User: The target is a bacterial diguanylate cyclase: MKILVADDDPVSRRLMQSMLERGGYEVIVAADGLAASLELCRPDGPRLAVIDWMMPELDGPEVCRRVRSRQDAPYVFILLLTSKQSNEDTVAGLEAGADDYLTKPCNAEELRARLLTGQRILQLEDTLVEAREAMHFRATHDGLTQLWNRSAVLALLQKAIERSMNGGNAISILLCDIDHFKQINDGHGHPVGDEVLEQFALRLKNGVRATDWVGRYGGEEFLLVLNDCKAAHLWARAEHIRTIIAQEPFATKAGFLNVSTSIGAITFDGLASSMSLESMVKQADTALYRAKSLGRNRVQLVDQPLVLTKSQD

The starting minibinder is: MVFVFRNEKQFKRIFRRLRRMARYLTEDDLEELREELKRIVAEGGSDDEQDDQLEEFIDRIARRR

Structure prediction before any mutation:
């Protein structure tokens, strides 16, 4: 674990460094308060600090105030070293944002005890951040497939539409439905249907770029948002998705199942259109319905001619 | 979207409270906190319910000291 030692006296600094290195810390040294402040404010800077109160450039309390004034930065545990001068100094240091202090000289055990408290504080922050991230993930993702949930993928789509309208590139969406999914559930039970949903989601994720988004739109419906995808490329992208679903059977507890998908697809270009998110999804849904009506396991583009021009079944 | 800890003010309040207790917390207390947070996340209650659960848990740990 990294720790900052800030002391303007080279002998004291080296002694503290040696003591902390024996304690298993990776020590970063600073000879004055300005250097200390710069190290602590680095994005990858140390999160523990032992800072002498009296230093040139910035004193210990001023370093604390700088660290505490940051927004959205990891917490830094700050231990001030002081020379038993007054209780008023002690209060001033804590009011400036120090977590604790020690009077000089201090022994290794007293220092270790304070730094253990510091480590607990950092562990508490990490635990709360992890929980917040888990709660955010739960609120934005589908519990079974781990894809974006309906509301989250629609929010992402809305942002993509706005970027395209403000001079960004064209975007496309695919609305996918698992062919005959009710029959899978009726014939093999819901646990097998859930395995199919999980594997379907994984194949969709693997069939798109890192900059694309995949969400579970409904029970057996999935929405893909393809960023930087022009109309000229839409069919190839959608047909790729259909193919990766259909090309290999799905391995389930009921054995291998052949699964296919029907896809309705549309491109939005913000320079050429003022189409709403709602209209875009509605048109993709109409194309999806056509794909099912024409025999499933196929792609339909919103502007695609009907059966007489289609020979790719 | 509405989550426990979505409000930065709530996060900072809980962290400040735990930070003030940190010298009295054991490794077992930290593990209990991790498990309680996992349980609260998994249950998926309302923001107020989750806040109440967490505050009550912290109160129980504080009283053991």
């Amino acid at each position: 674990m990294k720790i900052l030692v800030a002391d303007d006296d080279p002998v004291s600094r080296r002694l503290m460094q040696s003591m902390l290195e024996r304690g298993g810390y990776e020590v970063i040294v600073a000879a004055d308060g300005l250097a200390a402040s710069l190290e602590l404010c680095r994005p990858d800077g140390p999160r523990l600090a032992v800072i002498d109160w009296m230093m040139p450039e910035l004193d210990g309390p001023e370093v604390c105030r700088r660290v505490r004034s940051r927004q959205d930065a990891p917490y830094v545990f700050i231990l001030l070293l002081t020379s038993k001068q007054s209780n008023e100094d002690t209060v001033a240091g804590l009011e400036a944002g120090a977590d604790d202090y020690l009077t000089k000289p201090c022994n290794a055990e007293e220092l270790r005890a304070r730094l253990l408290t510091g480590q607990r504080i950092l562990q508490l922050e990490d635990t709360l951040v992890e929980a917040r991230e888990a709660m955010h993930f739960r609120a934005t993702h589908d519990g079974l497939t781990q894809l974006w949930n309906r509301s989250a993928v629609l929010a992402l789509l809305q942002k993509a539409i706005e970027r395209s309208m403000n001079g960004g590139n064209a975007i496309s969406i695919l609305l996918c439905d698992i062919d005959h999914f009710k029959q899978i559930n009726d014939g093999h039970g819901h646990p097998v249907g859930d395995e199919v949903l999980e594997q379907f989601a994984l194949r969709l994720k693997n069939g798109v770029r890192a900059t694309d988004w995949v969400g579970r739109y409904g029970g057996e419906e999935f929405l893909l948002v393809l960023n930087d995808c022009k109309a000229a490329h839409l069919w190839a992208r959608a047909e790729h998705i259909r193919t990766i679903i259909a090309q290999e059977p799905f391995a389930t507890k009921a054995g291998f199942l052949n699964v296919s998908t029907s896809i309705g697809a549309i491109t939005f270009d913000g320079l050429a259109s003022s189409m709403s998110l709602e209209s875009m999804v509605k048109q993709a849904d109409t194309a999806l319905y056509r794909a099912k009506s024409l025999g499933r396991n196929r792609v339909q583009l919103v502007d695609q001619p009907l059966v007489l021009t289609k020979s790719q079944d | 979207m509405v989550f426990v800890f979505r409000n930065e003010k709530q996060f900072k309040r809980i962290f400040r409270r735990l930070r003030r207790m940190a010298r009295y917390l054991t490794e077992d207390d930290l593990e209990e906190l991790r498990e309680e947070l996992k349980r609260i996340v998994a249950e998926g209650g309302s923001d107020d319910e989750q806040d109440d659960q967490l505050e009550e848990f912290i109160d129980r740990i504080a009283r053991r000291r």

Where do they meet?

Reply: The structures and outcomes here are all model-based predictions, untested by experiment. The binder lies along a helical stretch of the target, roughly Arg120 to Arg138, with a nonpolar strip that includes Ile121, Leu124, Leu128 and Met135. Target Tyr75 sits on a loop alongside. The binder meets this surface with its opening loop and first two helices.

User: What does binder Glu8 to Tyr do?

Reply: Predicted affinity holds about level, so the starting design remains the running best. In the first helix, Glu8 forms a salt bridge with target Arg132 but sits near the like charge of target Asp72. Tyrosine finds no lasting partner, and the pose shifts. Losing an attraction and a repulsion together may even out.

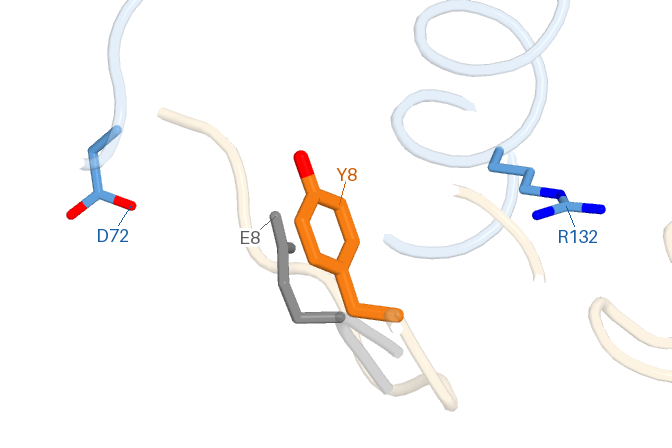
Binder Glu8 (gray) to Tyr (orange), with target Asp72 and Arg132 in blue. The close-ups each come from a single predicted structure, whose polar contacts are dashed; a bond that most other predictions lack is treated as absent in the text.

User: And Arg34 to Phe, in the binder's second helix?

Reply: The modelled interaction gets weaker, so Arg34 stays. Arginine only grazes target Thr127, whereas phenylalanine rests against target Gln123 and Leu124. The binder shifts, however, and its Phe5 leaves target Leu128 and Arg132. Accommodating the ring may cost more elsewhere than it gains locally.

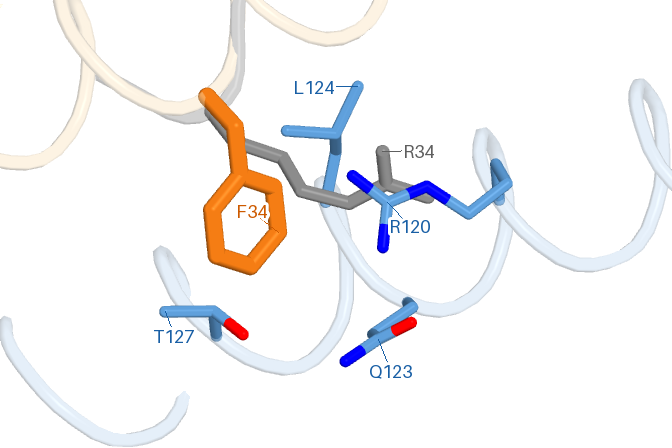
Binder Arg34 to Phe near target Arg120, Gln123, Leu124 and Thr127, with the old binder overlaid on the new pose.

User: What about binder Ala42 to Gln?

Reply: Predicted affinity hardly moves, and the mutation is set aside. Both residues hydrogen-bond from the second helix to target Arg138 through the backbone, which probably explains why the side chain matters little.

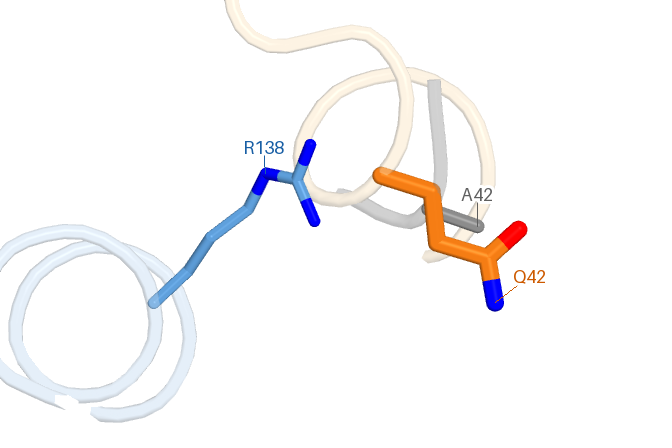
Binder Ala42 to Gln beside target Arg138.

User: How does binder Arg19 to Trp fare?

Reply: Predicted affinity falls sharply, and Arg19 is retained. From the first helix, arginine hydrogen-bonds to target Tyr75 and lies against both that ring and target Ile121. With tryptophan, the binder cannot be placed reliably, so its new contacts are unknown. A rigid, bulky ring may be unable to replace a flexible chain with a polar tip.

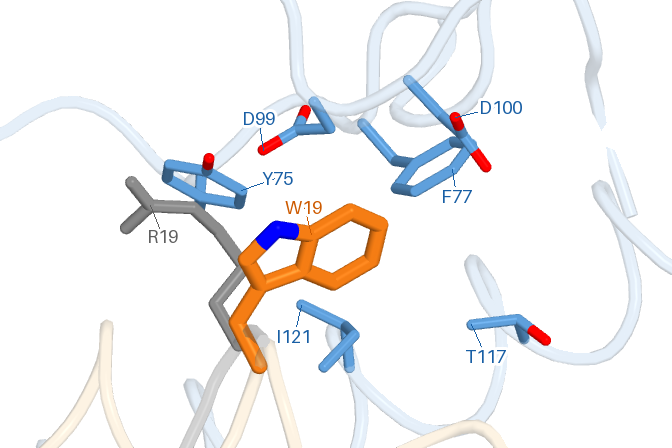
Binder Arg19 to Trp, with target Tyr75, Phe77, Asp99, Asp100, Thr117 and Ile121.

User: What happens with binder Glu36 to Leu?

Reply: The modelled interaction gets stronger, making this the running best. Neither residue keeps a contact with the target. Elsewhere, binder Val41 gains contact with target Ala131, while binder Phe5 loses target Leu128. Leucine favors helices and might steady the second helix, but the contacts give no clear explanation.

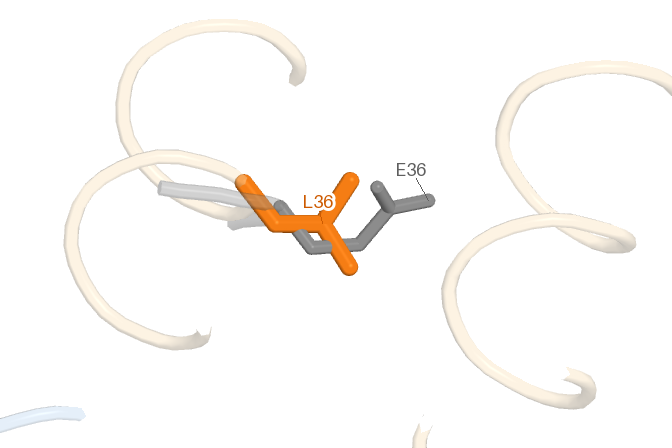
Binder Glu36 to Leu, with no target residue close enough to draw.

User: On that design, what does binder Phe3 to Tyr do?

Reply: It leaves predicted affinity about the same and is not kept. This loop residue touches target His136 in the starting design, but has no stable partner in the running best. Adding a hydroxyl does not give it one.

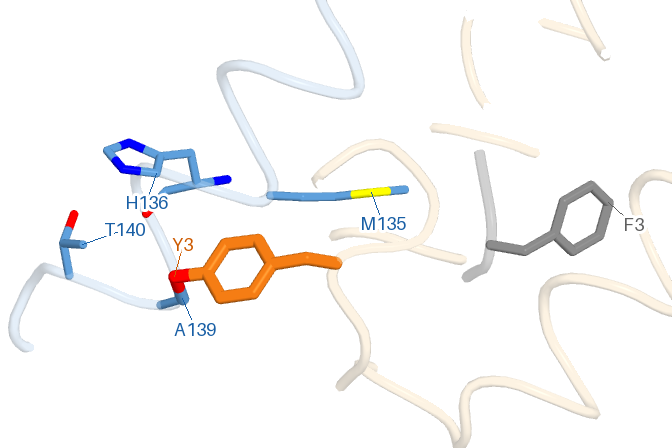
Binder Phe3 to Tyr, with target Met135, His136, Ala139 and Thr140, and the old binder overlaid on the new pose.

User: And binder Ala42 to Glu?

Reply: The modelled interaction is essentially unchanged, so alanine stays. Glutamate could in principle pair with target Arg138, but only the existing backbone hydrogen bond appears.

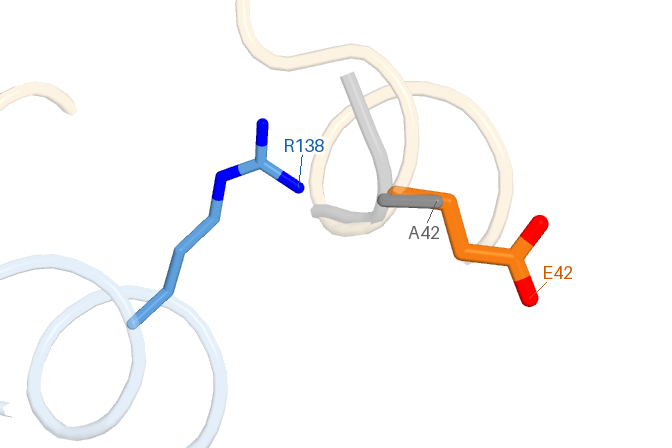
Binder Ala42 to Glu beside target Arg138.

User: What about Ala22 to Glu, in the binder's first helix?

Reply: The modelled interaction gets much weaker, and the mutation is dropped. Alanine sits against target Ile121. Glutamate keeps that contact, reaches target Thr117 and Leu124, and forms a salt bridge with target Arg120. Among other changes, binder Leu18 loses target Leu124 and binder Phe5 loses target Met135. Fitting a larger, charged group into this partly nonpolar spot probably costs more than the salt bridge returns.

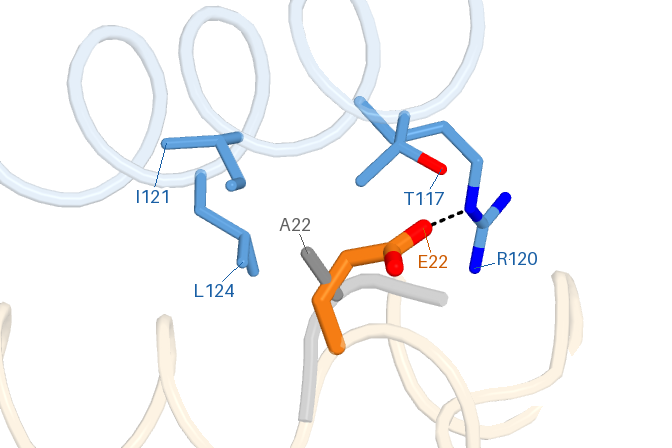
Binder Ala22 to Glu among target Thr117, Arg120, Ile121 and Leu124.

User: How does the round with binder Met21 to Ile go?

Reply: Predicted affinity rises, and Ile21 joins Leu36 in the running best. Neither methionine nor isoleucine holds a contact with the target from this first-helix position, so the contacts do not explain the gain. An effect on the binder's own packing is one possibility.

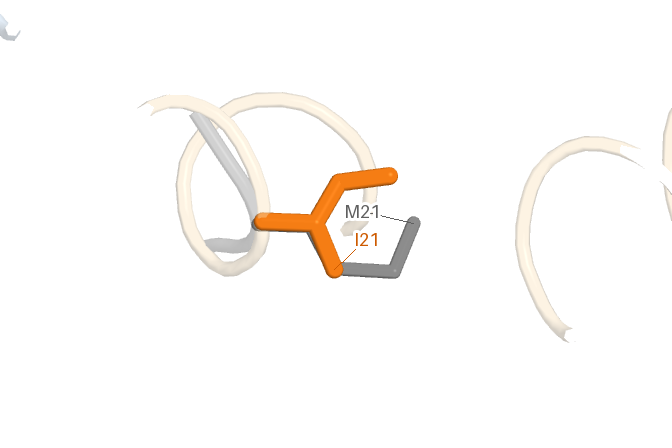
Binder Met21 to Ile, with no target residue near enough to show.

User: With Ile21 in place, what does binder Phe3 to Tyr do?

Reply: Predicted affinity again stays about level, and Phe3 remains. Neither ring settles against the target, so the hydroxyl seems to have little to offer.

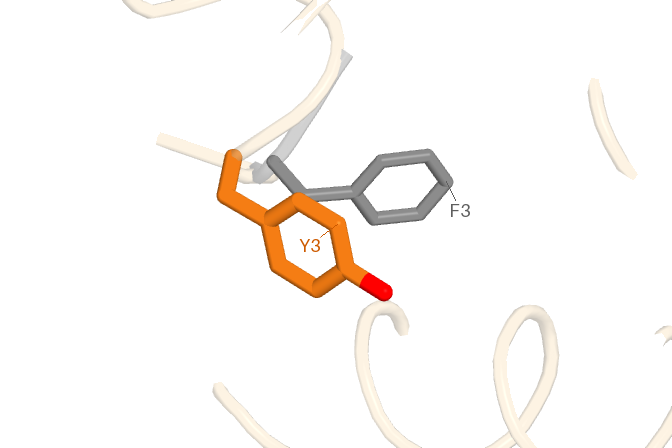
Binder Phe3 to Tyr, with no target residue close enough to draw.

User: And the same substitution further along the binder, Phe15 to Tyr?

Reply: Predicted affinity falls, so the running best keeps Phe15. From the first helix, phenylalanine nestles among target Tyr75, Ile121, Leu124, Glu125 and Leu128. Tyrosine gains a hydrogen bond to Glu125 but, of that group, touches only Glu125 and Leu128. Binder Phe5 also comes away from target Ala131, Arg132 and Met135. Satisfying the hydroxyl may draw the ring out of its largely nonpolar seat.

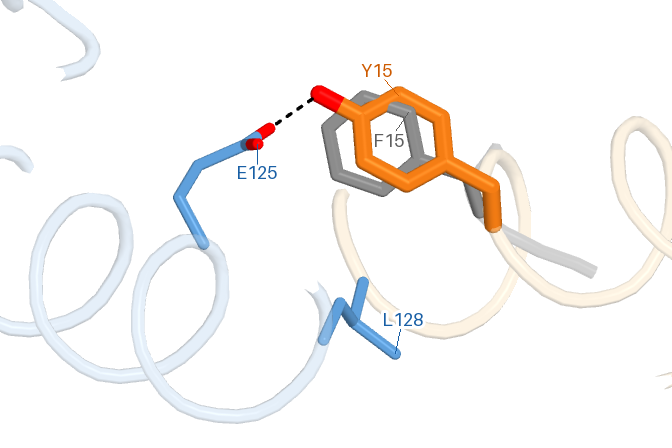
Binder Phe15 to Tyr near target Glu125 and Leu128, with the old binder overlaid on the new pose.

User: What comes of binder Phe11 to Thr?

Reply: The modelled interaction gets far weaker, and the mutation is discarded. This first-helix ring covers target Leu128, Val129 and Arg132, while threonine keeps hold of none of them. The salt bridge from binder Glu8 to target Arg132 also goes, although one forms between binder Arg23 and target Asp100. Threonine is probably too short for this patch, and it is also less suited to a helix.

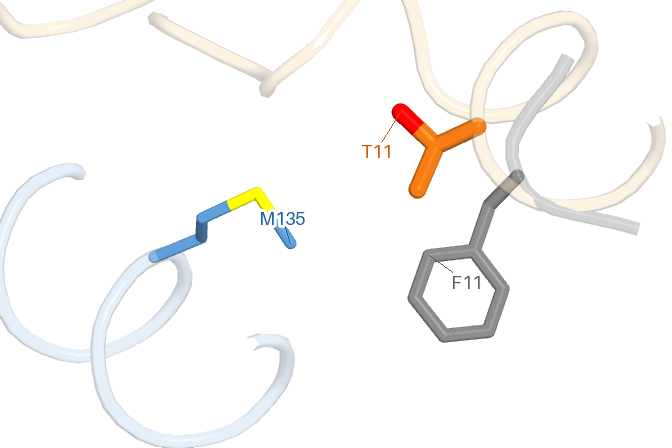
Binder Phe11 to Thr, with target Met135 and the old binder overlaid on the new pose.

User: What does binder Ala42 to Glu do on the present running best?

Reply: There is little change in predicted affinity, and it is not carried forward. Alanine now only brushes target Arg138. Glutamate restores the backbone hydrogen bond, with no evident benefit.

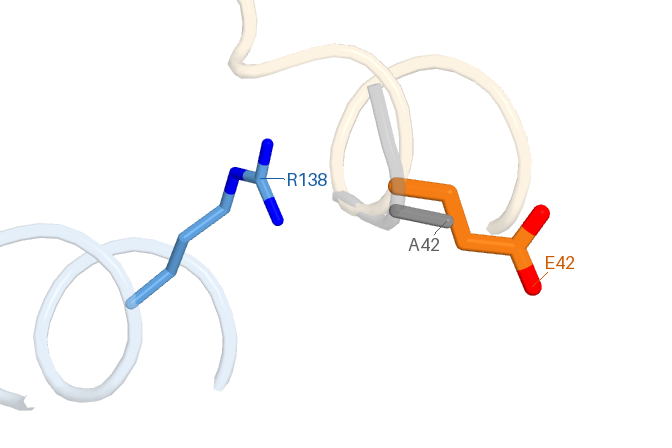
Binder Ala42 to Glu next to target Arg138.

User: And binder Ala22 to Gly?

Reply: Predicted affinity falls steeply, so Ala22 stays. Alanine's methyl group rests on target Ile121, whereas glycine only skims that residue and target Thr117. Binder Leu37 does gain contact with target Leu128. Glycine may leave a gap and loosen the helix. Together with the glutamate result, this suggests a need for a small, nonpolar side chain.

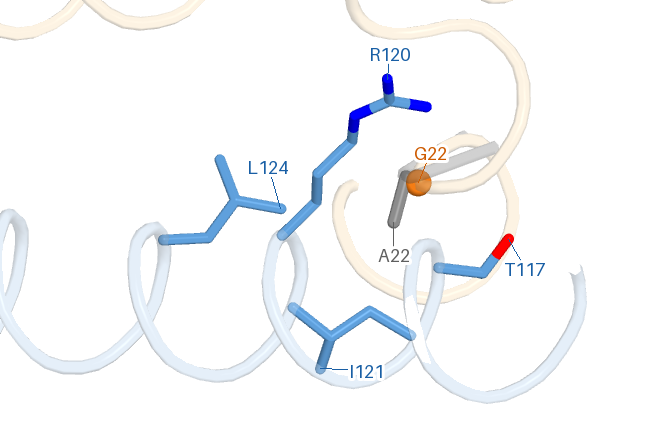
Binder Ala22 to Gly among target Thr117, Arg120, Ile121 and Leu124.

User: What about Leu30 to Ile, in the binder's second helix?

Reply: The modelled interaction is about as strong as before, and leucine is retained. Leucine touches target Gln123 and Leu124, and isoleucine trades Leu124 for target Arg120. Binder Arg34 gains a hydrogen bond to target Thr127, and binder Leu37 reaches target Leu128. The site appears to accept either shape of this nonpolar side chain.

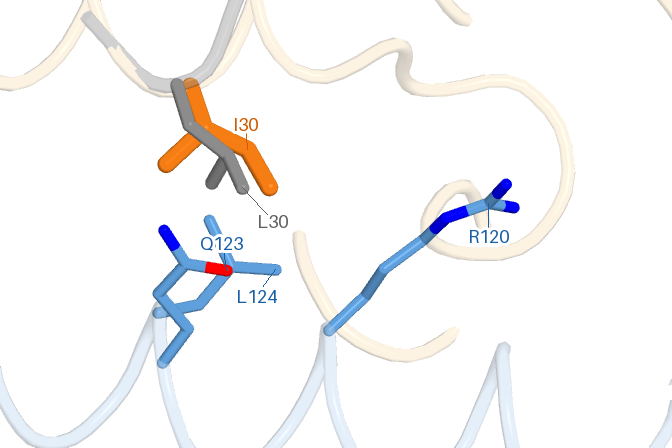
Binder Leu30 to Ile beside target Arg120, Gln123 and Leu124.

User: Which design is best overall?

Reply: The binder carrying Glu36 to Leu and Met21 to Ile, which has higher predicted affinity than the start and a confidently modelled interface. Its sequence is: MVFVFRNEKQFKRIFRRLRRIARYLTEDDLEELRELLKRIVAEGGSDDEQDDQLEEFIDRIARRR

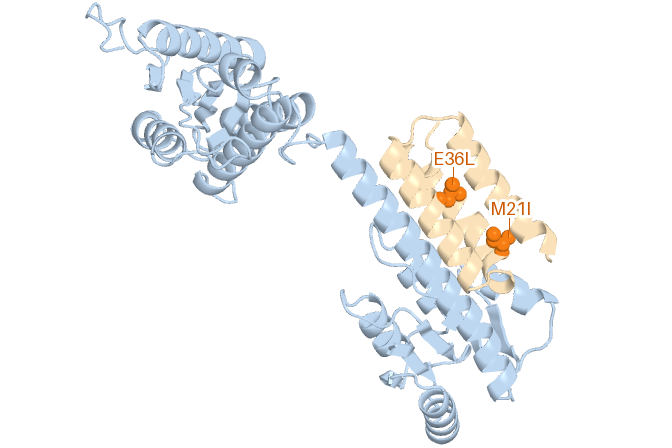
The final complex, with the target pale blue, the binder pale orange, and binder Ile21 and Leu36 as orange spheres.

User: So what does this target want from a binder?

Reply: The predictions favor nonpolar coverage of the target's helical strip. On the binder's first helix, that means a large ring at Phe11 over target Leu128 and Val129, a ring without a hydroxyl at Phe15, and the small methyl of Ala22 against target Ile121. Binder Arg19 adds a flexible hydrogen-bond donor for target Tyr75. Binder Phe5, Leu18, Leu25, Leu30, Leu37 and Val41 extend the coverage, though only Leu30 is varied here. Binder Glu8 and Glu27 form salt bridges with target Arg132 and Arg120 respectively, and the former appears dispensable.

The predictions disfavor threonine at binder position 11, tyrosine at 15, tryptophan at 19, glutamate or glycine at 22, and phenylalanine at 34, even where new contacts form. They are largely indifferent to the mutations tried at 3, 8, 30 and 42. They favor keeping the central contacts intact, with isoleucine at 21 and leucine at 36, nonpolar residues that seem to help indirectly.